# Side-chain replacements in a minibinder against a Pseudacidovorax DUF4142 protein

A leucine stands out in this largely helical site on the DUF4142 domain-containing protein from Pseudacidovorax, lying against successive turns of the third helix of a 69-residue minibinder. All structures here are modelled, and every verdict on binding is a prediction drawn from them, not a measurement.

Target sequence: MLATLCVGCMAGAMSVVQAQPNSKDPDEVTLRGDMSNGDRVFLRSAGGLVVRDREIGKLGQRRFQKPALRQWAASLEKRSDTLYRAMTDYAERHKTNLPLDMSEASRRMVDRVAESKGAEFDRDMVRTIRALLEEQVRVFSDSAESAEHRDVGALARRAADDRRALLQALDKASPRR

Starting binder: MSKRRKEYKELLKSLIKEYPDFIKSGPSNKELYKFFRLYILANSGNIELFDINFDVLKELREEFKEELK

Here is the predicted structure of the unmutated complex.
Amino acid sequence: MLATLCVGCMAGAMSVVQAQPNSKDPDEVTLRGDMSNGDRVFLRSAGGLVVRDREIGKLGQRRFQKPALRQWAASLEKRSDTLYRAMTDYAERHKTNLPLDMSEASRRMVDRVAESKGAEFDRDMVRTIRALLEEQVRVFSDSAESAEHRDVGALARRAADDRRALLQALDKASPRR
Amino acid sequence: MSKRRKEYKELLKSLIKEYPDFIKSGPSNKELYKFFRLYILANSGNIELFDINFDVLKELREEFKEELK
Repeated sequence: MLATLCVGCMAGAMSVVQAQPNSKDPDEVTLRGDMSNGDRVFLRSAGGLVVRDREIGKLGQRRFQKPALRQWAASLEKRSDTLYRAMTDYAERHKTNLPLDMSEASRRMVDRVAESKGAEFDRDMVRTIRALLEEQVRVFSDSAESAEHRDVGALARRAADDRRALLQALDKASPRR
Repeated sequence: MSKRRKEYKELLKSLIKEYPDFIKSGPSNKELYKFFRLYILANSGNIELFDINFDVLKELREEFKEELK
């Protein structure tokens, strides 16, 4: 649920600032400095994802039983924080704020996995985070191809490559059978 | 309606409520599909939902046609 930070929508106020639909030239959108609605929605949602991933990394560092997974979790936290800063830096230049916290649904998911015990935690978290990262690679790759602003496309591609590298490292730390 | 389809429907309703201006801008089915996958990823704890079929999205959008235009 949470959407507590939708683009231009706040409690009871439905006024939003958005790019004019008649702007057909990507360079025109870039020159005006405003993000399109699509790019804004991507960036805000991606920001929430990487904040969740950062928190999962913190949890994994505390709870993974296997040392290799704890080291991997540290990498997840660090790389997710780096992506979040890059996204925030871009958003600030375009007068847009990203979520500071994960969504309510994301928090419930993290809390559910945190209830797992012992070796079940390692198995459940690896299954969950592998699925999350695999989908992130697919979605960020697709977003990179369809971004309206070239810089948003580059950021999405960077995120896809970063998540792909994390998956490769996860497979080394927890090989599939 | 299947359990997964009910969950997708709830997520799409939430998306429409959260991002009304994006929806009103009239995104193509492919644009909405890409964002809906991102939205599911950000807003669901059920990893079984991550592989939504494009045709399922199109069907759901038709059900919410007046809210998605």

That target leucine is Leu49, and binder Leu38, Leu41 and Ala42 all rest against it. To one side, binder Tyr19, Phe22 and Phe35 gather around target Val41. To the other, binder Ile47 and Phe50 reach from a loop to the target helix bearing Ala131. Binder Arg37 forms salt bridges with target Glu135 and Asp142.

1. The replacement p.Leu41Ala is worth a look, because it greatly improves predicted binding. Leucine in helix 3 touches target Leu49, Leu132, Glu135 and Gln136, whereas alanine keeps only Leu49 and the backbone hydrogen bond to target Arg52. Elsewhere, binder Glu18 gains a salt bridge to target Arg44, binder Arg37 leaves target Val139 and Asp142, and binder Ala42 loses its backbone bond to target Ser103. A small side chain probably lets the helix settle more comfortably. This mutant becomes the best design so far.

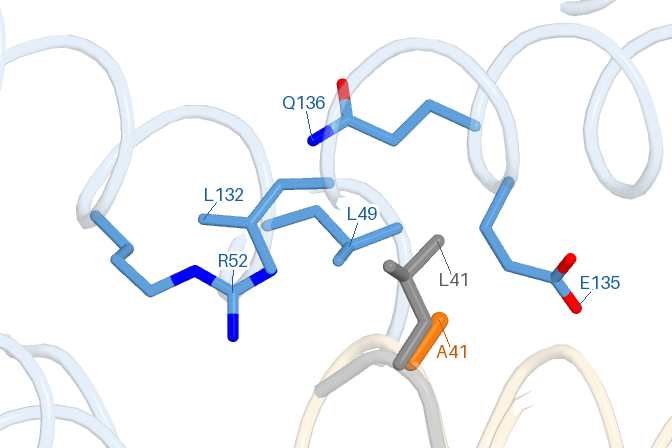
Close-up of p.Leu41Ala, with the old side chain gray, the new one orange, and target Leu49, Arg52, Leu132, Glu135 and Gln136 blue. Dashes in these pictures mark polar contacts in a single prediction; the text counts only contacts that most of the models share.

2. Under p.Tyr19Met, modelled affinity hardly moves. Methionine reaches from this binder loop to target Val41 and Arg44, as tyrosine does, while binder Lys34 picks up contacts with target Asp142 and Ser146. A long, flexible side chain seems able to stand in for the phenol ring, but tyrosine stays.

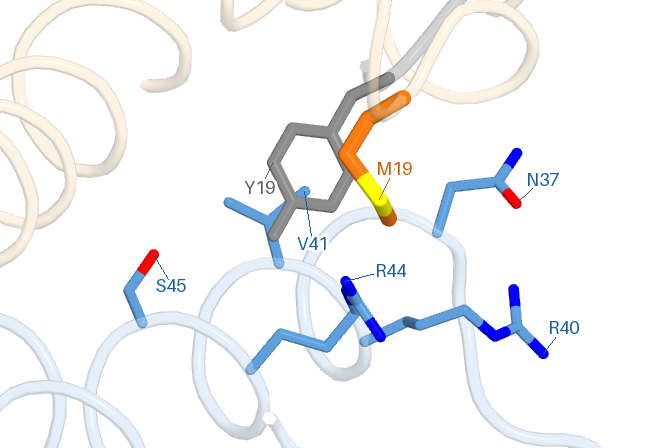
The p.Tyr19Met replacement beside target Arg40, Val41 and Arg44.

3. The expected effect of p.Tyr19Leu on affinity is detrimental. Leucine retains the loop's contact with target Val41 but gives up the one with target Arg44. Its shorter, branched shape may be unable to span both, and the mutant is set aside.

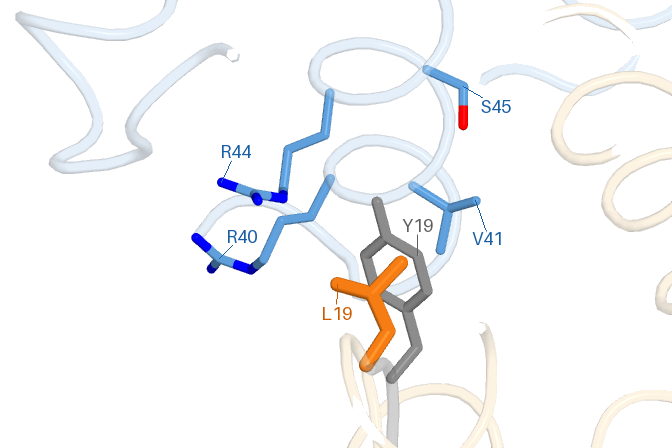
The p.Tyr19Leu replacement with target Val41, Arg44 and Ser45.

4. The replacement p.Ala42Tyr deserves attention, because it severely impairs predicted binding. Alanine in helix 3 sits against target Ser45 and Leu49. Tyrosine keeps Leu49 but trades Ser45 for target Gly48, Pro99 and Ser103. Farther away, binder Glu18 and Tyr19 lose target Arg44, and binder Asp21 loses its backbone bond to target Asn37, which suggests that accommodating the ring disturbs the wider interface. Alanine is kept.

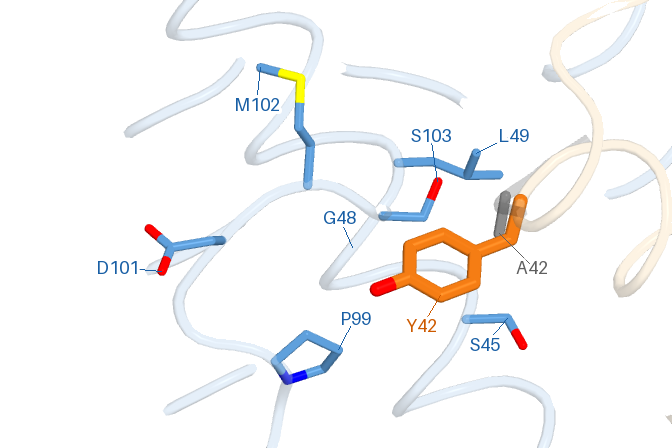
Target Ser45, Gly48, Leu49, Pro99 and Ser103 around p.Ala42Tyr.

5. With p.Leu38Tyr, computed affinity falls steeply. Leucine in helix 3 nestles against target Phe42, Ser45 and Val139. Tyrosine adds target Leu49 and Phe140, with hydrogen bonds to target Ser143 and the Val139 backbone. However, binder Glu18, Phe35 and Ala42 lose target Arg44, Gly38 and Ser45, respectively. The larger, more polar side chain apparently costs its neighbours more than it contributes, so leucine remains.

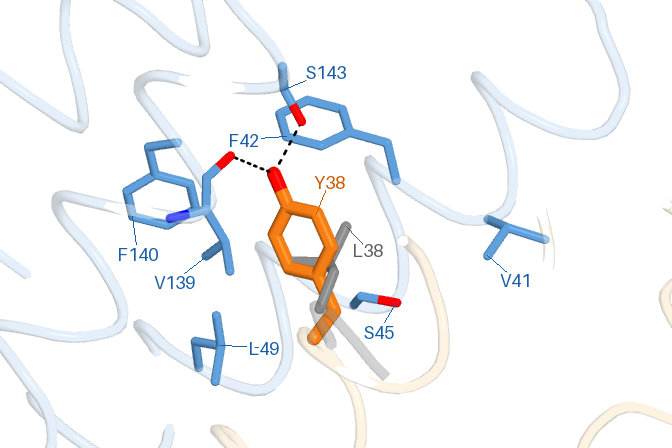
The p.Leu38Tyr replacement among target Phe42, Leu49, Val139, Phe140 and Ser143.

6. For p.Gly45Phe, no appreciable effect on affinity is expected. The loop glycine makes a backbone hydrogen bond to target Arg112, while phenylalanine instead lies against target Arg52, Met109, Val110, Val113 and Leu132. The binder shifts, and its losses include the salt bridge from its Glu18 to target Arg44. New hydrophobic packing may simply offset what is given up. Glycine stays.

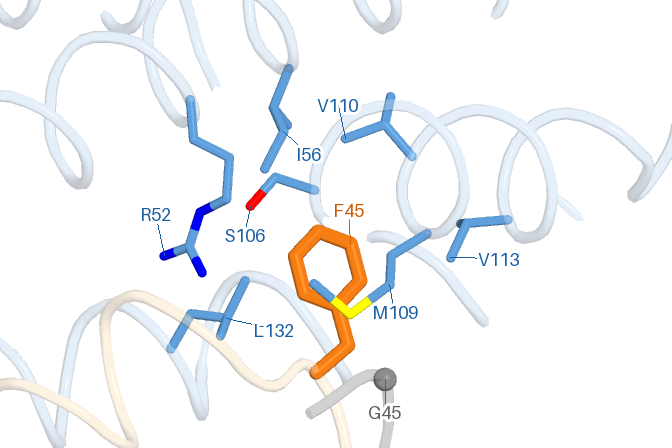
View of p.Gly45Phe with target Arg52, Met109, Val110, Val113 and Leu132.

7. The replacement p.Ala42Gly merits a look, because it weakens modelled binding. Without the methyl group that meets target Ser45 and Leu49, this position only grazes the target, although binder Arg37 regains its salt bridge to target Asp142. Lost packing and glycine's low helix propensity are both plausible causes. The mutant is not carried forward.

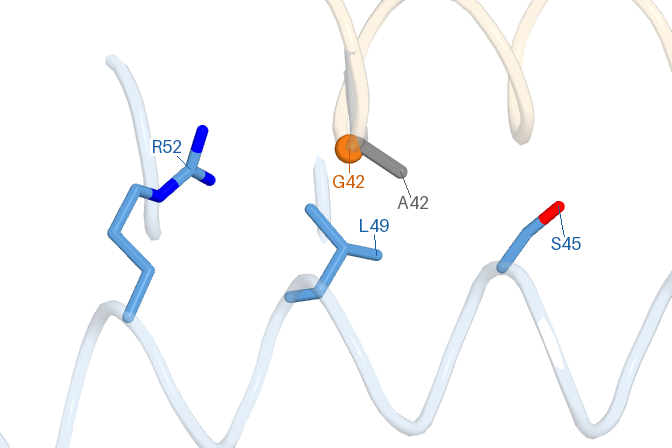
The p.Ala42Gly replacement opposite target Ser45, Leu49 and Arg52.

8. Under p.Ala41Ile, predicted affinity drops sharply. Isoleucine keeps alanine's contacts with target Leu49 and Arg52 and adds target Glu135 and Gln136. Binder Arg37 returns to target Val139 and Asp142, but binder Glu18 and Tyr19 part from target Arg44, and binder Asp21 loses its bond to target Asn37. The resemblance to the starting leucine suggests that bulk here seats the helix less favorably. Alanine stays.

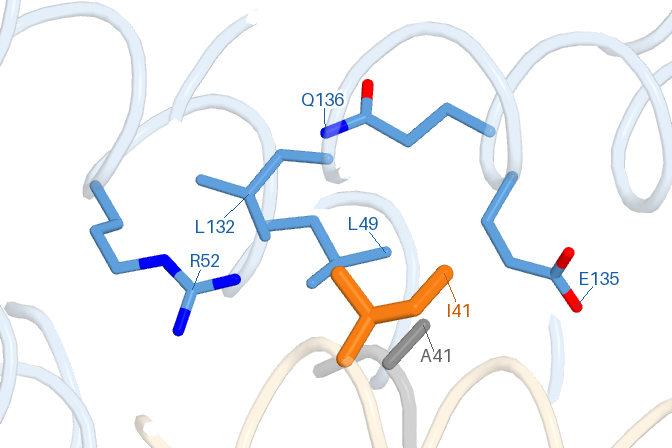
Target Leu49, Arg52, Glu135 and Gln136 around p.Ala41Ile.

9. The computed effect of p.Ala42Ile on affinity is strongly detrimental. Alanine fits against target Ser45 and Leu49, but the isoleucine mutant cannot be placed reliably on the target, so its contacts cannot be read. A side chain that branches next to the backbone is probably too wide for this spot, and the mutant is dropped.

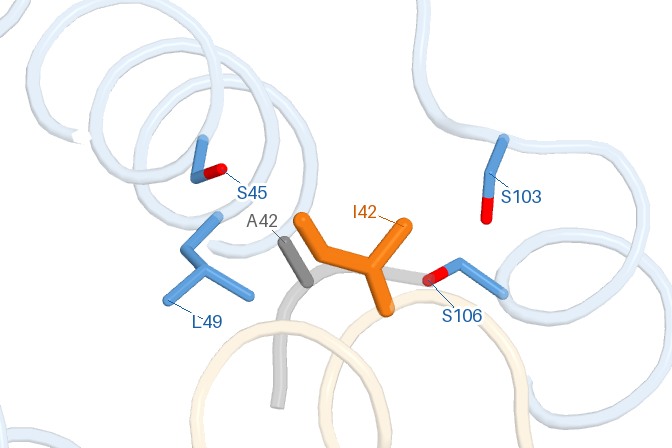
The p.Ala42Ile replacement with target Ser45, Leu49, Ser103 and Ser106.

10. The replacement p.Phe22Trp is of interest, because it impairs predicted binding. Phenylalanine in helix 2 covers target Asn37, Gly38 and Val41. Tryptophan loses Gly38, and the backbone bond from binder Asp21 to target Asn37 also goes, though binder Arg37 pairs again with target Asp142. The smaller ring may lie more closely over the shallow surface that a glycine offers, and it is retained.

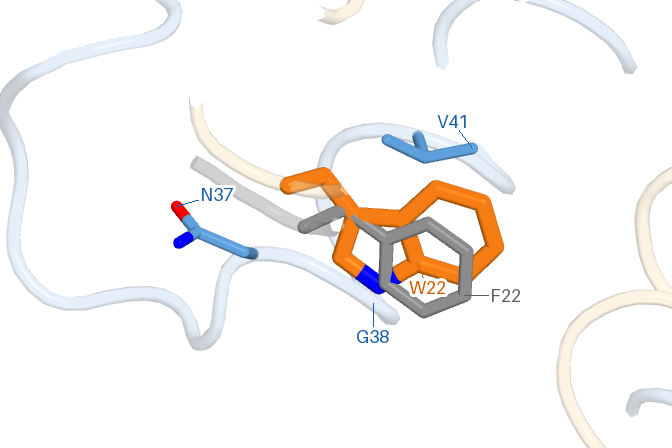
View of p.Phe22Trp with target Asn37, Gly38 and Val41.

11. With p.Tyr19Phe, modelled affinity moves upward. Both rings rest on target Val41 and Arg44, so the contacts do not explain the gain. One possibility is that phenylalanine preserves the packing while avoiding the cost of partly burying a hydroxyl group. This mutant, carrying binder Phe19 and Ala41, becomes the best design so far.

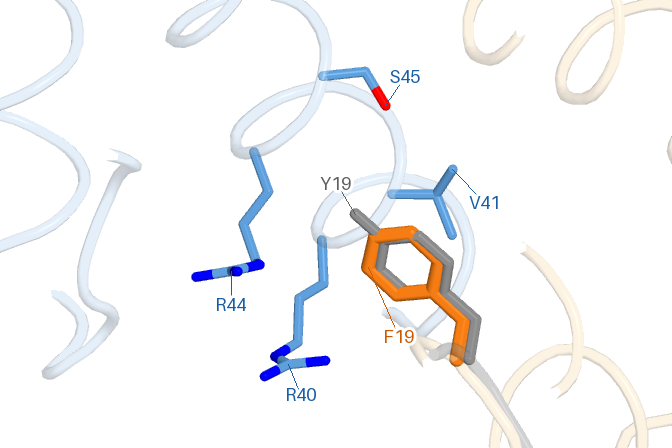
The p.Tyr19Phe replacement beside target Arg40, Val41, Arg44 and Ser45.

12. The predicted effect of p.Arg37Tyr on affinity is very harmful. Arginine in helix 3 forms a salt bridge with target Glu135, despite lying near the positive charge of target Arg138. Tyrosine touches both, along with target Val139, and hydrogen-bonds to Arg138. The charge pair appears to be worth more than the added packing and relieved repulsion, so arginine stays.

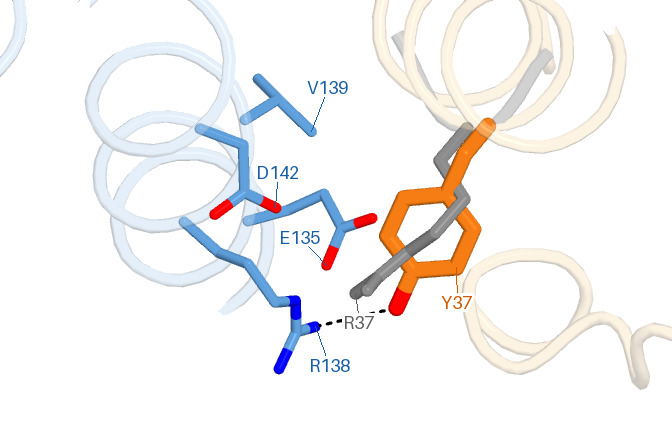
Target Glu135, Arg138, Val139 and Asp142 around p.Arg37Tyr.

13. The replacement p.Ala41Tyr bears examining, because it greatly weakens computed binding. In the best design so far, alanine's contact is a backbone hydrogen bond to target Arg52. With tyrosine, no trustworthy arrangement of the complex emerges. Crowding is the likely cause, consistent with leucine and isoleucine here, and alanine is kept.

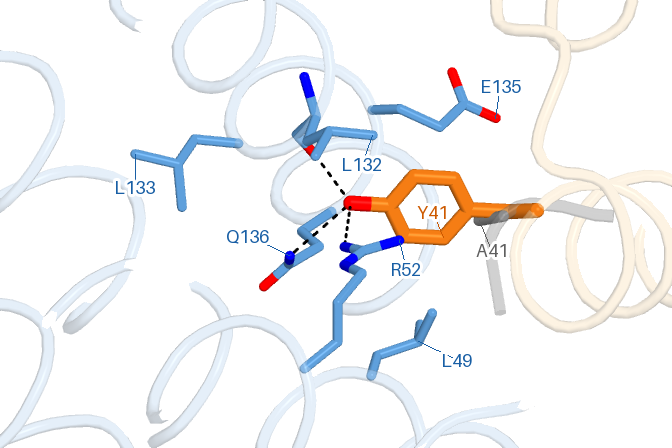
The p.Ala41Tyr replacement with target Leu49, Arg52, Leu132, Glu135 and Gln136.

14. Under p.Phe19Trp, expected affinity moves far downward. Tryptophan keeps the loop's contacts with target Val41 and Arg44 and extends to target Arg40. Meanwhile, binder Phe22 comes off target Gly38, and binder Ala42 loses its backbone bond to target Ser106. Binder Glu31 also leaves the like-charged target Glu148, seemingly with too little benefit to compensate. The indole may be too large to fit without displacing other residues, and phenylalanine remains.

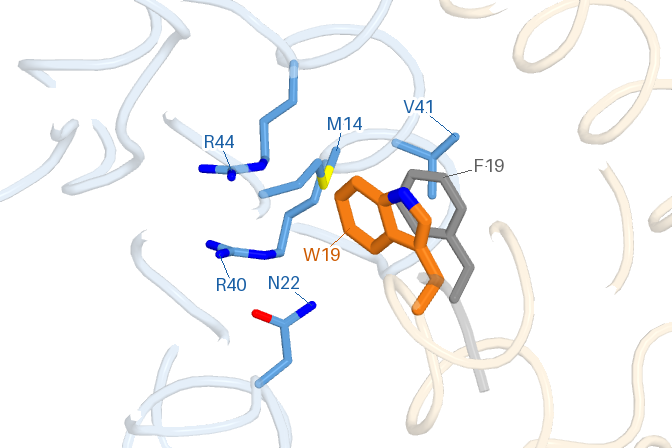
View of p.Phe19Trp with target Arg40, Val41 and Arg44.

15. For p.Ser25Thr, essentially no effect on affinity is predicted. Serine in helix 2 just brushes target Asn37, and threonine makes fuller contact with it. An extra methyl group against a polar residue at the rim probably buries too little surface to matter. Serine is retained.

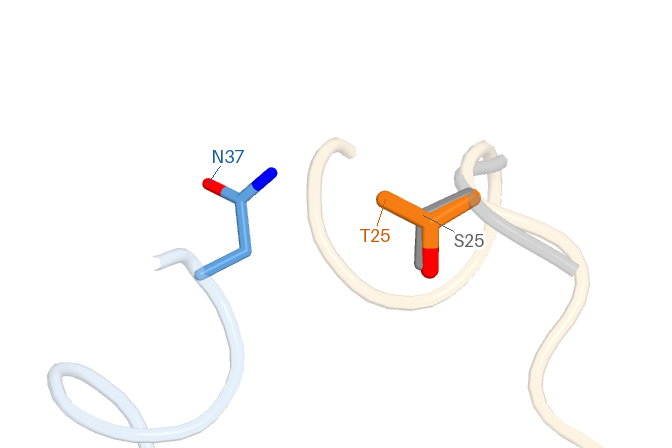
The p.Ser25Thr replacement next to target Asn37.

16. The replacement p.Phe35His is worth noting, because it leaves modelled binding about where it is. Phenylalanine in helix 3 meets target Gly38, Val41 and Phe42. Histidine loses Phe42 but hydrogen-bonds to the Gly38 backbone, while binder Asn43 gains contact with target Ser103. The new interactions may balance the lost packing, and phenylalanine stays.

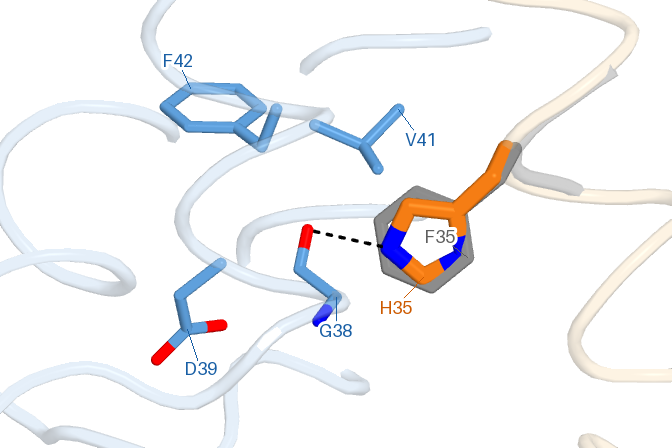
Target Gly38, Asp39, Val41 and Phe42 around p.Phe35His.

The best design overall is mutant 11, p.Tyr19Phe/p.Leu41Ala. It has a confidently modelled interface and is predicted to bind far better than the starting binder.

Final binder: MSKRRKEYKELLKSLIKEFPDFIKSGPSNKELYKFFRLYIAANSGNIELFDINFDVLKELREEFKEELK

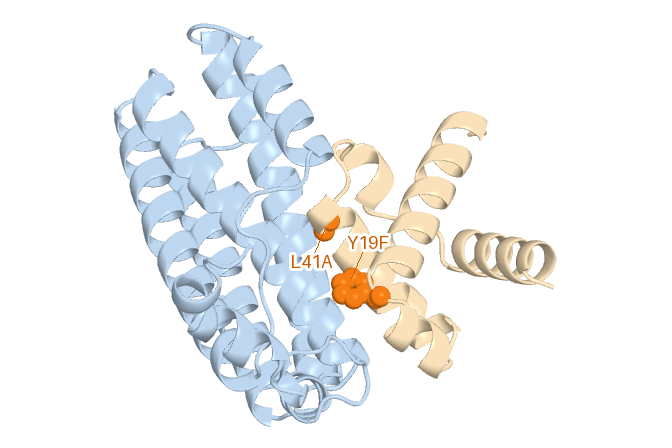
The whole final complex, with the target pale blue, the binder pale orange and the side chains of p.Tyr19Phe/p.Leu41Ala as orange spheres.

Against this target, the predictions favor a helix with small side chains facing target Leu49. Alanine is the best residue tried at both binder positions 41 and 42. Larger residues fare much worse at either, and glycine at 42 appears to remove too much. Nearby, the models prefer binder Leu38 against target Phe42 and Val139, and binder Arg37 paired with target Glu135, although each is compared only with tyrosine.

Around target Val41, the predictions favor medium-sized aromatic rings, with binder Phe19 reaching to target Arg44 and binder Phe22 covering target Gly38. There is more latitude at binder positions 25, 35 and 45, which accept threonine, histidine and phenylalanine, respectively, with little predicted change. The choices to avoid are leucine at binder position 19, tryptophan at 19 or 22, tyrosine at 37 or 38, and bulk at 41 or 42, even when the larger side chain touches more of the target.